The target is a DUF1364 domain-containing protein, and the binder is a nanobody (VHH). The site combines a helical surface, bearing aromatic and charged side chains, with neighboring loops.

Target sequence: MKIVSKKLRDSARDEECTLQIVGVCNFNWQTTILAHLPDESNGMSTKSDDISACYACHACHDAIDRRNNDALMTGEEREWYMRRAMVRTWRRLIEKGIVNIKGIK

Starting nanobody: EVQLVESGGGLVQPGGSLRLSCTASGMITNILGMGWYRQAPGNQRELAATIYSNGNTKYADSVKGRFTISRDKNTVYLQMNSLKPEDTAVYYCHLELMISEDDGAAYWGQGTQVTVSS

This is the structural model for those sequences.
């Protein structure tokens, strides 16, 4: 089941970038979008759903999307950035009340 | 605890040179990158230079050819030549570590003032 939500996508407006890639992030939250992340190491894009995503500024989104970005990061570093970004985004979605998880305070 | 200690700032005439240094102490593992951001009064903080874990460097267009970043273990250096009044700013050392903790990945120095004035 893929999740597609306009509310999730709109939630990114003016939010802090969660990738914040070193030397790349522009720290301009006005460009923040809900950026889809790959579900598989070889597949980046059309199959991702809105829960496989993060708040990202334009510059970080471009950098994480590039197939050949060895100049800025290794594959391990790229995966770490994406994992960190997803956790940060989920925490923010819960704080904003867009996602509600039963049994938390 | 990771701490960044910056040095090398000061007052210099246009065309002069300064060398900034920043040493990271504490548990330093898995460095993603180290570098320098700068912030002039009334402006947003902006990248000056970054050196990545693989040794590759990235510079803001405004400093290319004049600034050189280098790293020796946990110390990063910024050689600033042909300084201009527009380079006047507080320069912040930045360190990013690849760790699992949400809050502890990015570290910033306290800032060192660079003033370029005749």
């Amino acid at each position: 089941m893929k999740i597609v939500s306009k509310k999730l996508r709109d939630s990114a407006r003016d939010e802090e970038c969660t990738l914040q890639i070193v030397g790349v992030c522009n720290f301009n939250w006005q460009t923040t979008i809900l950026a889809h992340l790959p579900d598989e190491s070889n597949g980046m894009s059309t199959k991702s759903d809105d829960i496989s995503a993060c708040y990202a500024c334009h510059a970080c989104h471009d950098a994480i999307d590039r197939r050949n970005n060895d100049a800025l990061m290794t594959g391990e570093e790229r995966e770490w950035y994406m994992r960190r970004a997803m956790v940060r985004t989920w925490r923010r979605l819960i704080e904003k009340g867009i996602v509600n998880i039963k049994g938390i305070k | 605890e990771v701490q960044l200690v910056e040095s090398g700032g000061g007052l210099v005439q246009p065309g002069g040179s300064l060398r900034l240094s920043c040493t990271a102490s504490g548990m330093i593992t898995n460095i993603l990158g180290m570098g320098w951001y700068r912030q002039a009064p009334g402006n947003q903080r902006e990248l000056a230079a970054t050196i990545y874990s693989n040794g590759n460097t990235k510079y803001a267009d405004s400093v290319k050819g004049r600034f050189t970043i280098s790293r020796d273990k946990n110390t990063v250096y910024l050689q600033m030549n042909s300084l201009k009044p527009e380079d006047t700013a507080v320069y912040y050392c930045h360190l990013e570590l690849m760790i699992s903790e949400d809050d502890g990945a990015a570290y910033w120095g306290q800032g060192t003032q660079v003033t370029v004035s005749s």

All structures and outcomes here are computed predictions, plausible but untested by experiment. Residues are numbered sequentially along each chain, not by an antibody scheme.

At the start, the nanobody's CDR2 and framework meet the target loops around Val22, Gly23, Phe27 and Leu72, while CDR1 and CDR3 lie against helical residues such as Glu77 and Trp80. Each variant is built on and compared with the template, meaning the best design so far.

Q: What does D102T do in CDR3?

A: It is predicted to be beneficial, and the variant becomes the template. Asp102 forms a salt bridge with target Arg91 and a backbone hydrogen bond to Arg88, whereas Thr102 rests against Val87, a suitable partner for its methyl group. Binder Ser100 gains a backbone hydrogen bond to target Trp80, and binder Glu101 gains one to Arg83, along with a salt bridge. These additions seem to outweigh the losses, which include contacts of binder Asn56 and Met98.

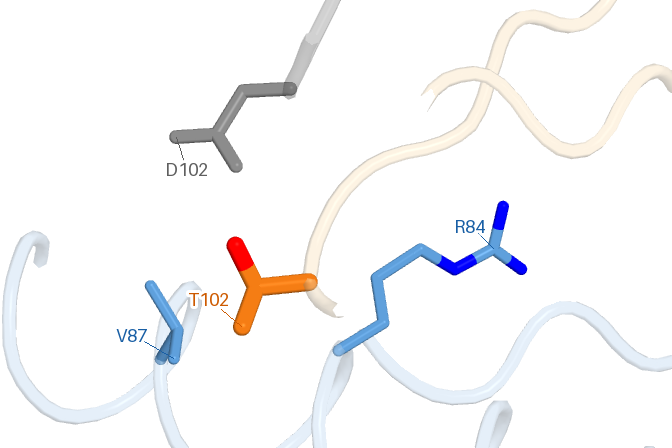
D102T near target Arg84 and Val87, with the old binder laid onto the new pose, the old side chain gray, the new one orange and target residues blue. Only one of the repeated predictions is pictured each time, with dashes for its possible hydrogen bonds; some don't hold up in repeat predictions, and the text doesn't count them.

Q: How does Y52R in CDR2 fare together with L97S and S100D in CDR3?

A: The modelled interaction gets weaker, so the template stays. Arg52 keeps the tyrosine's hydrogen bond to the target's Val22 backbone and reaches Met73 and Glu77, but gives up packing against Val22 and Leu72. Ser97 loses a marginal contact with target Trp80, Asp100 preserves the backbone bond to it, and binder Glu101 loses its salt bridge. The missing aromatic ring may matter, though no substitution is tested alone.

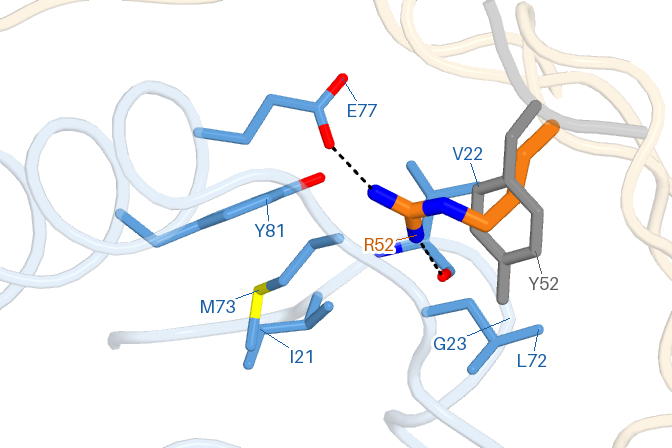
Y52R among target residues including Val22, Leu72, Met73 and Glu77.

Q: What follows from G33A in CDR1 plus D103W in CDR3?

A: The pair is disfavored by the calculation and dropped. In the template, Gly33 just grazes target Val22, and Asp103 skims Trp80 and Arg84. The variant cannot be placed reliably, so contacts do not explain the result.

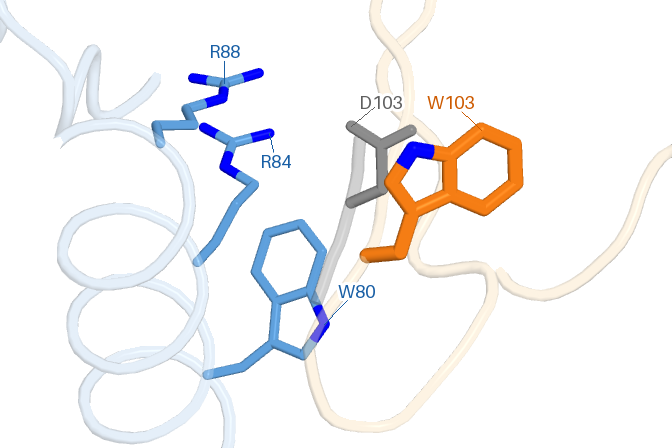
D103W with target Trp80, Arg84 and Arg88.

Q: And G33D combined with the CDR3 substitutions S100A and D103S?

A: Predicted affinity falls sharply, and the template is unchanged. No dependable binding arrangement emerges. Ser100 bonds to target Trp80 through its backbone, which alanine could also do, so suspicion falls more on putting a carboxylate beside nonpolar target Val22. That remains an inference.

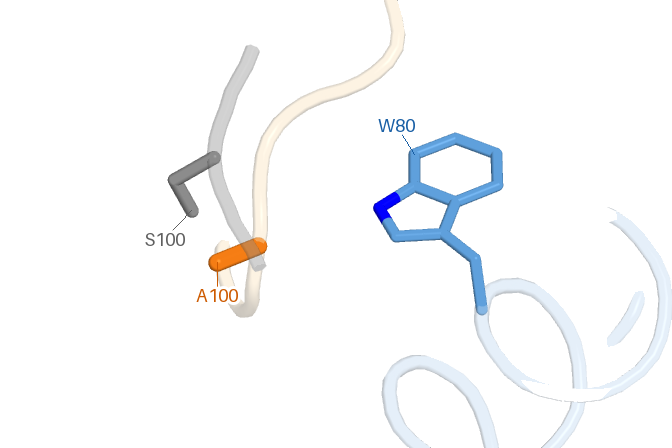
S100A beside target Trp80.

Q: What is the effect of E96L in CDR3?

A: It is predicted to stabilize the complex and is carried forward. Glu96 touches target Val22 and pairs with Arg84. Leucine gives up that salt bridge but lies against both Val22 and Tyr81. This patch probably suits a hydrophobic side chain, which avoids the cost of stripping water from a charge.

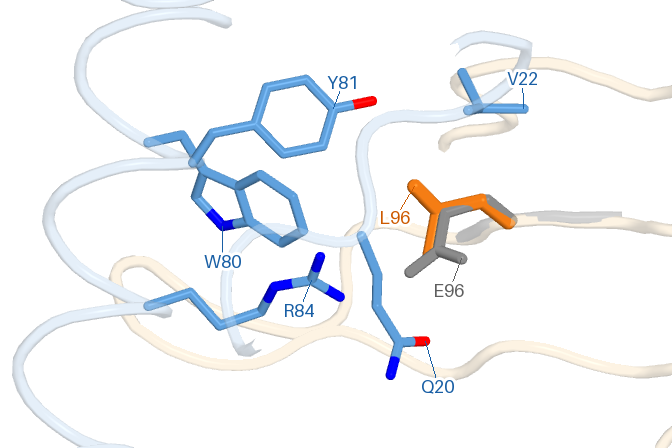
E96L amid target Gln20, Val22, Trp80, Tyr81 and Arg84.

Q: What happens with G33R in CDR1 and N56M in CDR2?

A: The combination is predicted to be strongly deleterious and is set aside. Gly33 and Asn56 only brush target Val22 and Ala71, respectively, and the variant's placement is too uncertain to assign contacts. Every variant replacing Gly33 has lost ground, which suggests little room there, although each also carries other substitutions.

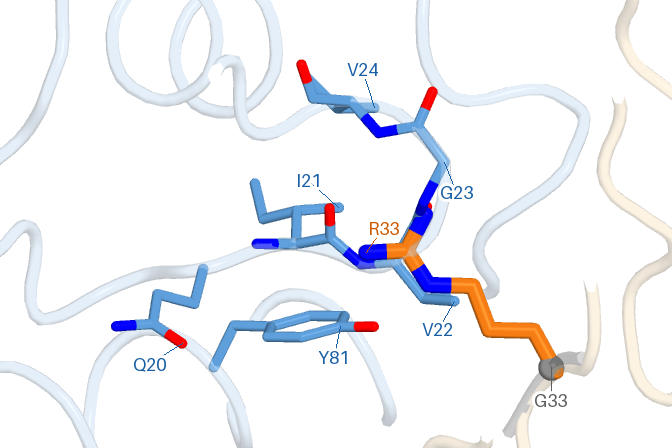
G33R, with the variant laid onto the earlier pose, near target Val22, Gly23 and Tyr81.

Q: How do L32I in CDR1 and D103E in CDR3 compare with the template?

A: Predicted affinity rises, and both are kept. Ile32 retains leucine's contacts with target Glu77 and Trp80 and adds Tyr81. Asp103 pairs with target Arg88 in the outgoing template, while Glu103 only skims Trp80 and Arg84. Elsewhere, binder Thr50 reaches Val22, binder Ser53 hydrogen-bonds to Glu77, and binder Tyr37 shifts its bond from the backbone of Cys25 to that of Gly23. A closer overall fit may explain the gain, which belongs to the pair.

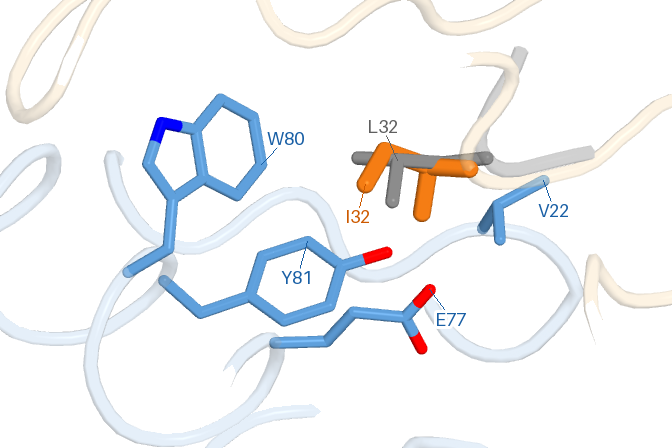
L32I with target Val22, Glu77, Trp80 and Tyr81.

Q: What does N54S do in CDR2?

A: It is predicted to be neutral, and Asn54 stays. Asparagine lies at the fringe of target Asp70 and Ala71, and the shorter serine makes no lasting contact, so there seems little to lose.

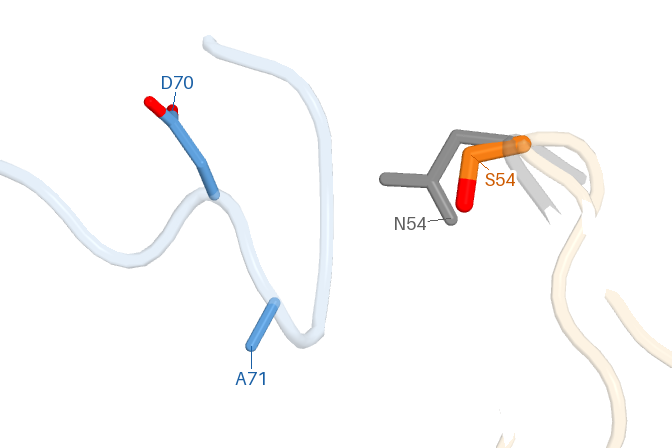
N54S near target Asp70 and Ala71.

Q: What about T102I in CDR3?

A: The modelled interaction is essentially unchanged, so the template keeps Thr102. Both branched side chains rest on target Val87, suggesting that neither the hydroxyl nor extra hydrocarbon matters much.

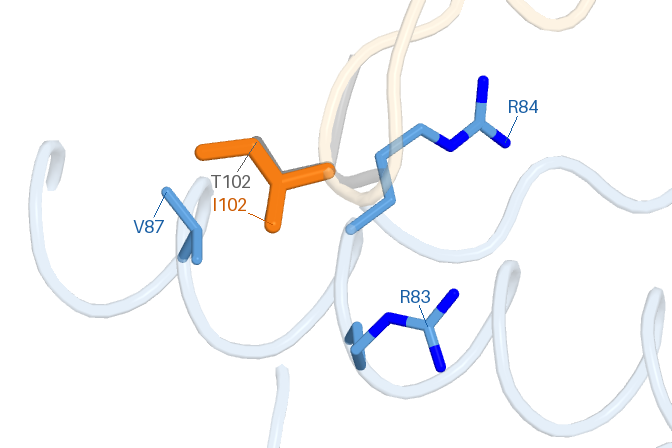
T102I with target Arg83, Arg84 and Val87.

Q: How does the complex respond to G104L in CDR3?

A: The calculation strongly disfavors it, and glycine remains. Gly104 makes only glancing contact with target Trp80 and Arg84, yet the leucine variant finds no convincing placement. The loop may need glycine's small size or its unusual backbone freedom.

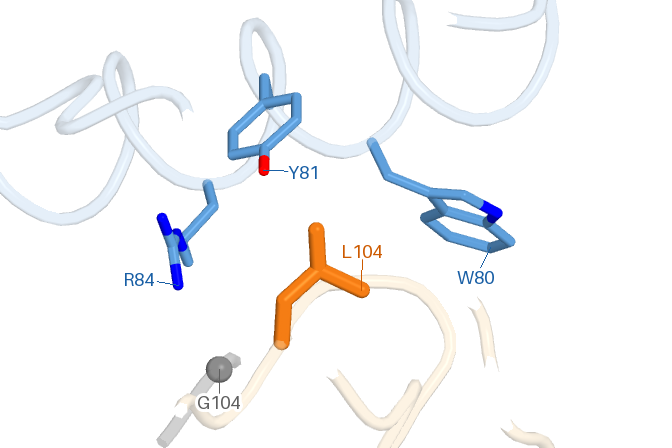
G104L with target Trp80, Tyr81 and Arg84.

Q: What comes of reversing a CDR3 charge with E103R?

A: Predicted affinity holds about level, and Glu103 is retained. Either side chain merely brushes target Trp80 and Arg84, so the charge probably remains largely in water.

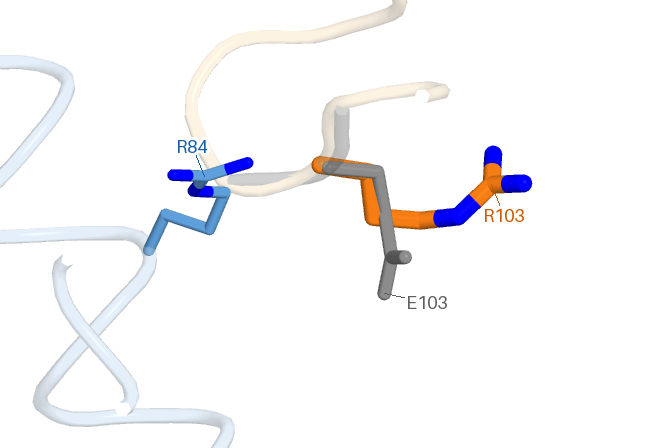
E103R beside target Arg84.

Q: What does G104W do in the same loop?

A: It is predicted to destabilize the complex greatly and is discarded. The nanobody adopts a different pose, with Trp104 against target Ile33, Ala35, Cys57, His58 and His61 instead of near Trp80 and Arg84. As with leucine, a bulky residue seems incompatible with the original arrangement, and the new contacts do not compensate.

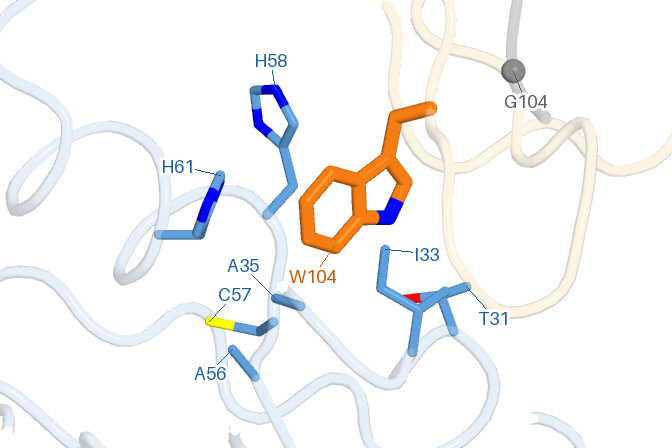
G104W, with the old binder laid onto the new pose, near target Ile33, Ala35, Cys57, His58 and His61.

Q: What happens when L96E returns glutamate to CDR3?

A: The modelled interaction gets weaker, so Leu96 stays. In this template, leucine contacts target Val22, Trp80 and Tyr81. Glutamate keeps Val22 and restores the Arg84 salt bridge but loses both aromatic partners, while binder Thr50 and Trp108 lose their packing with Val22 and Phe27, respectively. The exchange in both directions suggests that nonpolar packing is worth more here than the ion pair.

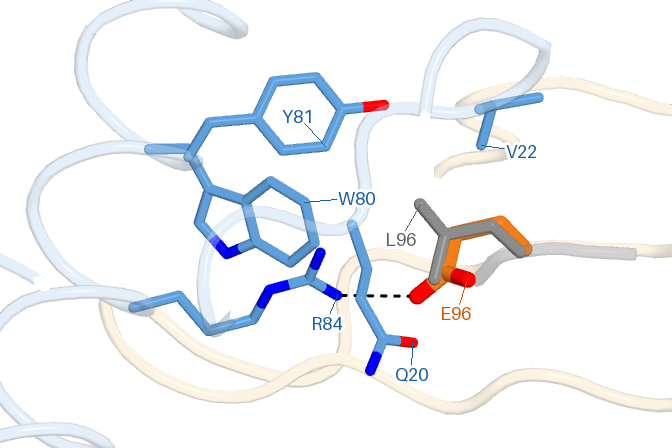
L96E amid target Val22, Trp80, Tyr81 and Arg84.

Q: How does T50Y in CDR2 fare?

A: The calculation has no clear preference, and Thr50 is kept. Threonine touches target Val22 and Gly23, tyrosine only Val22. New contacts from binder Met98 to Glu77 and from the Glu103 backbone to Trp80 may offset those lost between binder Ile32 and Tyr81 and between binder Trp108 and Phe27.

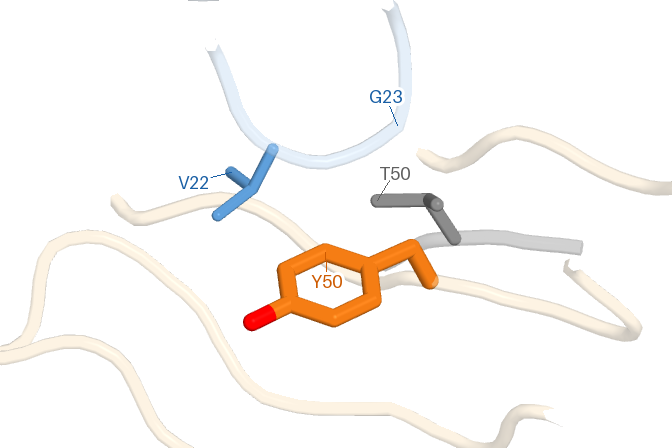
T50Y beside target Val22 and Gly23.

Q: What results from S53I and K58L in CDR2 with I99S in CDR3?

A: Predicted affinity falls steeply, and none is adopted. Ser53 hydrogen-bonds to target Glu77 and Lys58 to the Gly23 backbone, while Ile99 has no consistent partner. The variant yields no trustworthy pose. Isoleucine and leucine side chains cannot form those bonds, a plausible cause, but the individual effects are unresolved.

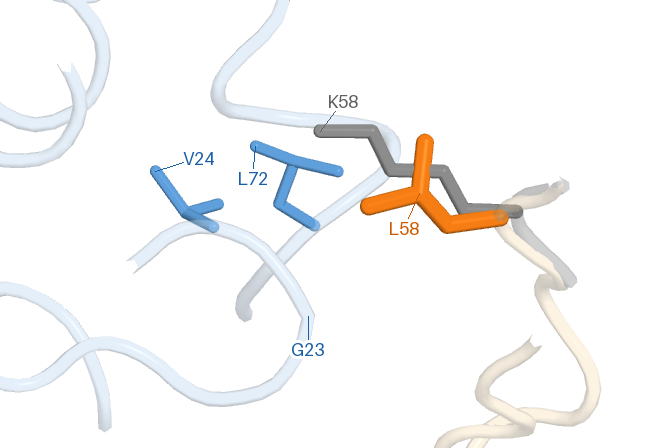
K58L, with the variant laid onto the earlier pose, near target Gly23, Val24 and Leu72.

Q: What do M98R, A105P and A106L do together in CDR3?

A: They are favored by the calculation and enter the template. Arg98 lies against target Trp80, as methionine does, and adds a salt bridge to Glu76, though it sits near the positive Arg83. Neither alanine has a steady contact, whereas Pro105 grazes target Arg88 and Leu106 meets Phe27. Proline may also stiffen the loop, where Gly104 gains a backbone hydrogen bond to target Arg84. In exchange, binder Ile32 leaves Trp80 and Tyr81, and binder Glu101 approaches the like-charged Glu76. Binder Tyr37 bonds to the Cys25 backbone again. No single substitution can take the credit.

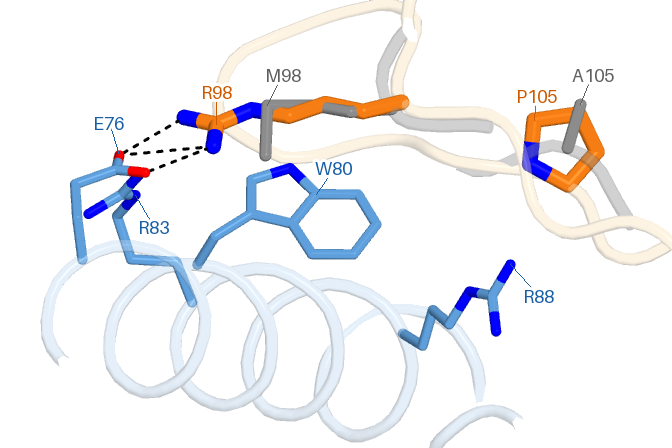
M98R and A105P with target Glu76, Trp80, Arg83 and Arg88.

This variant is the best overall. It carries L32I, E96L, M98R, D102T, D103E, A105P and A106L, its interface is modelled with confidence, and its predicted interaction is far stronger than that of the starting nanobody.

Final nanobody: EVQLVESGGGLVQPGGSLRLSCTASGMITNIIGMGWYRQAPGNQRELAATIYSNGNTKYADSVKGRFTISRDKNTVYLQMNSLKPEDTAVYYCHLLLRISETEGPLYWGQGTQVTVSS

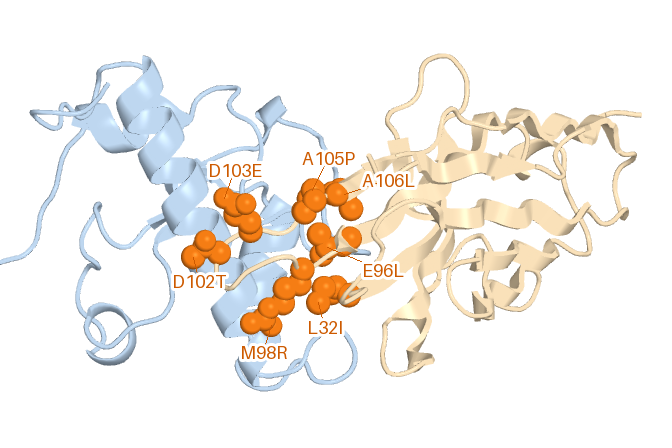
The whole final complex, with the target pale blue, the binder pale orange and side chains that differ from the start as orange spheres.

Against this target, the predictions favor a hydrophobic center with polar contacts around it. The clearest preferences are leucine at binder position 96, against target Val22, Trp80 and Tyr81, and threonine or isoleucine at 102, against Val87. Binder Ile32 by target Glu77, Arg98 by Glu76 and Trp80, and Leu106 by Phe27 are supported only as parts of combinations. The binder's aromatic Tyr37 and Trp108 also cover Phe27, and its Tyr52 covers Val22 and Leu72.

Around these, the models favor hydrogen-bonding side chains at binder positions 37, 52 and 58 for the target's loop backbone, glutamate at 101 for Arg83, and a CDR3 backbone able to bond with Trp80, Arg83, Arg84 and Arg88. Binder position 54 tolerates serine, and 103 accepts either charge. The predictions argue against bulk at Gly104 and glutamate at 96 and, less certainly, against replacing Gly33 or Tyr52 or making Ser53 and Lys58 nonpolar.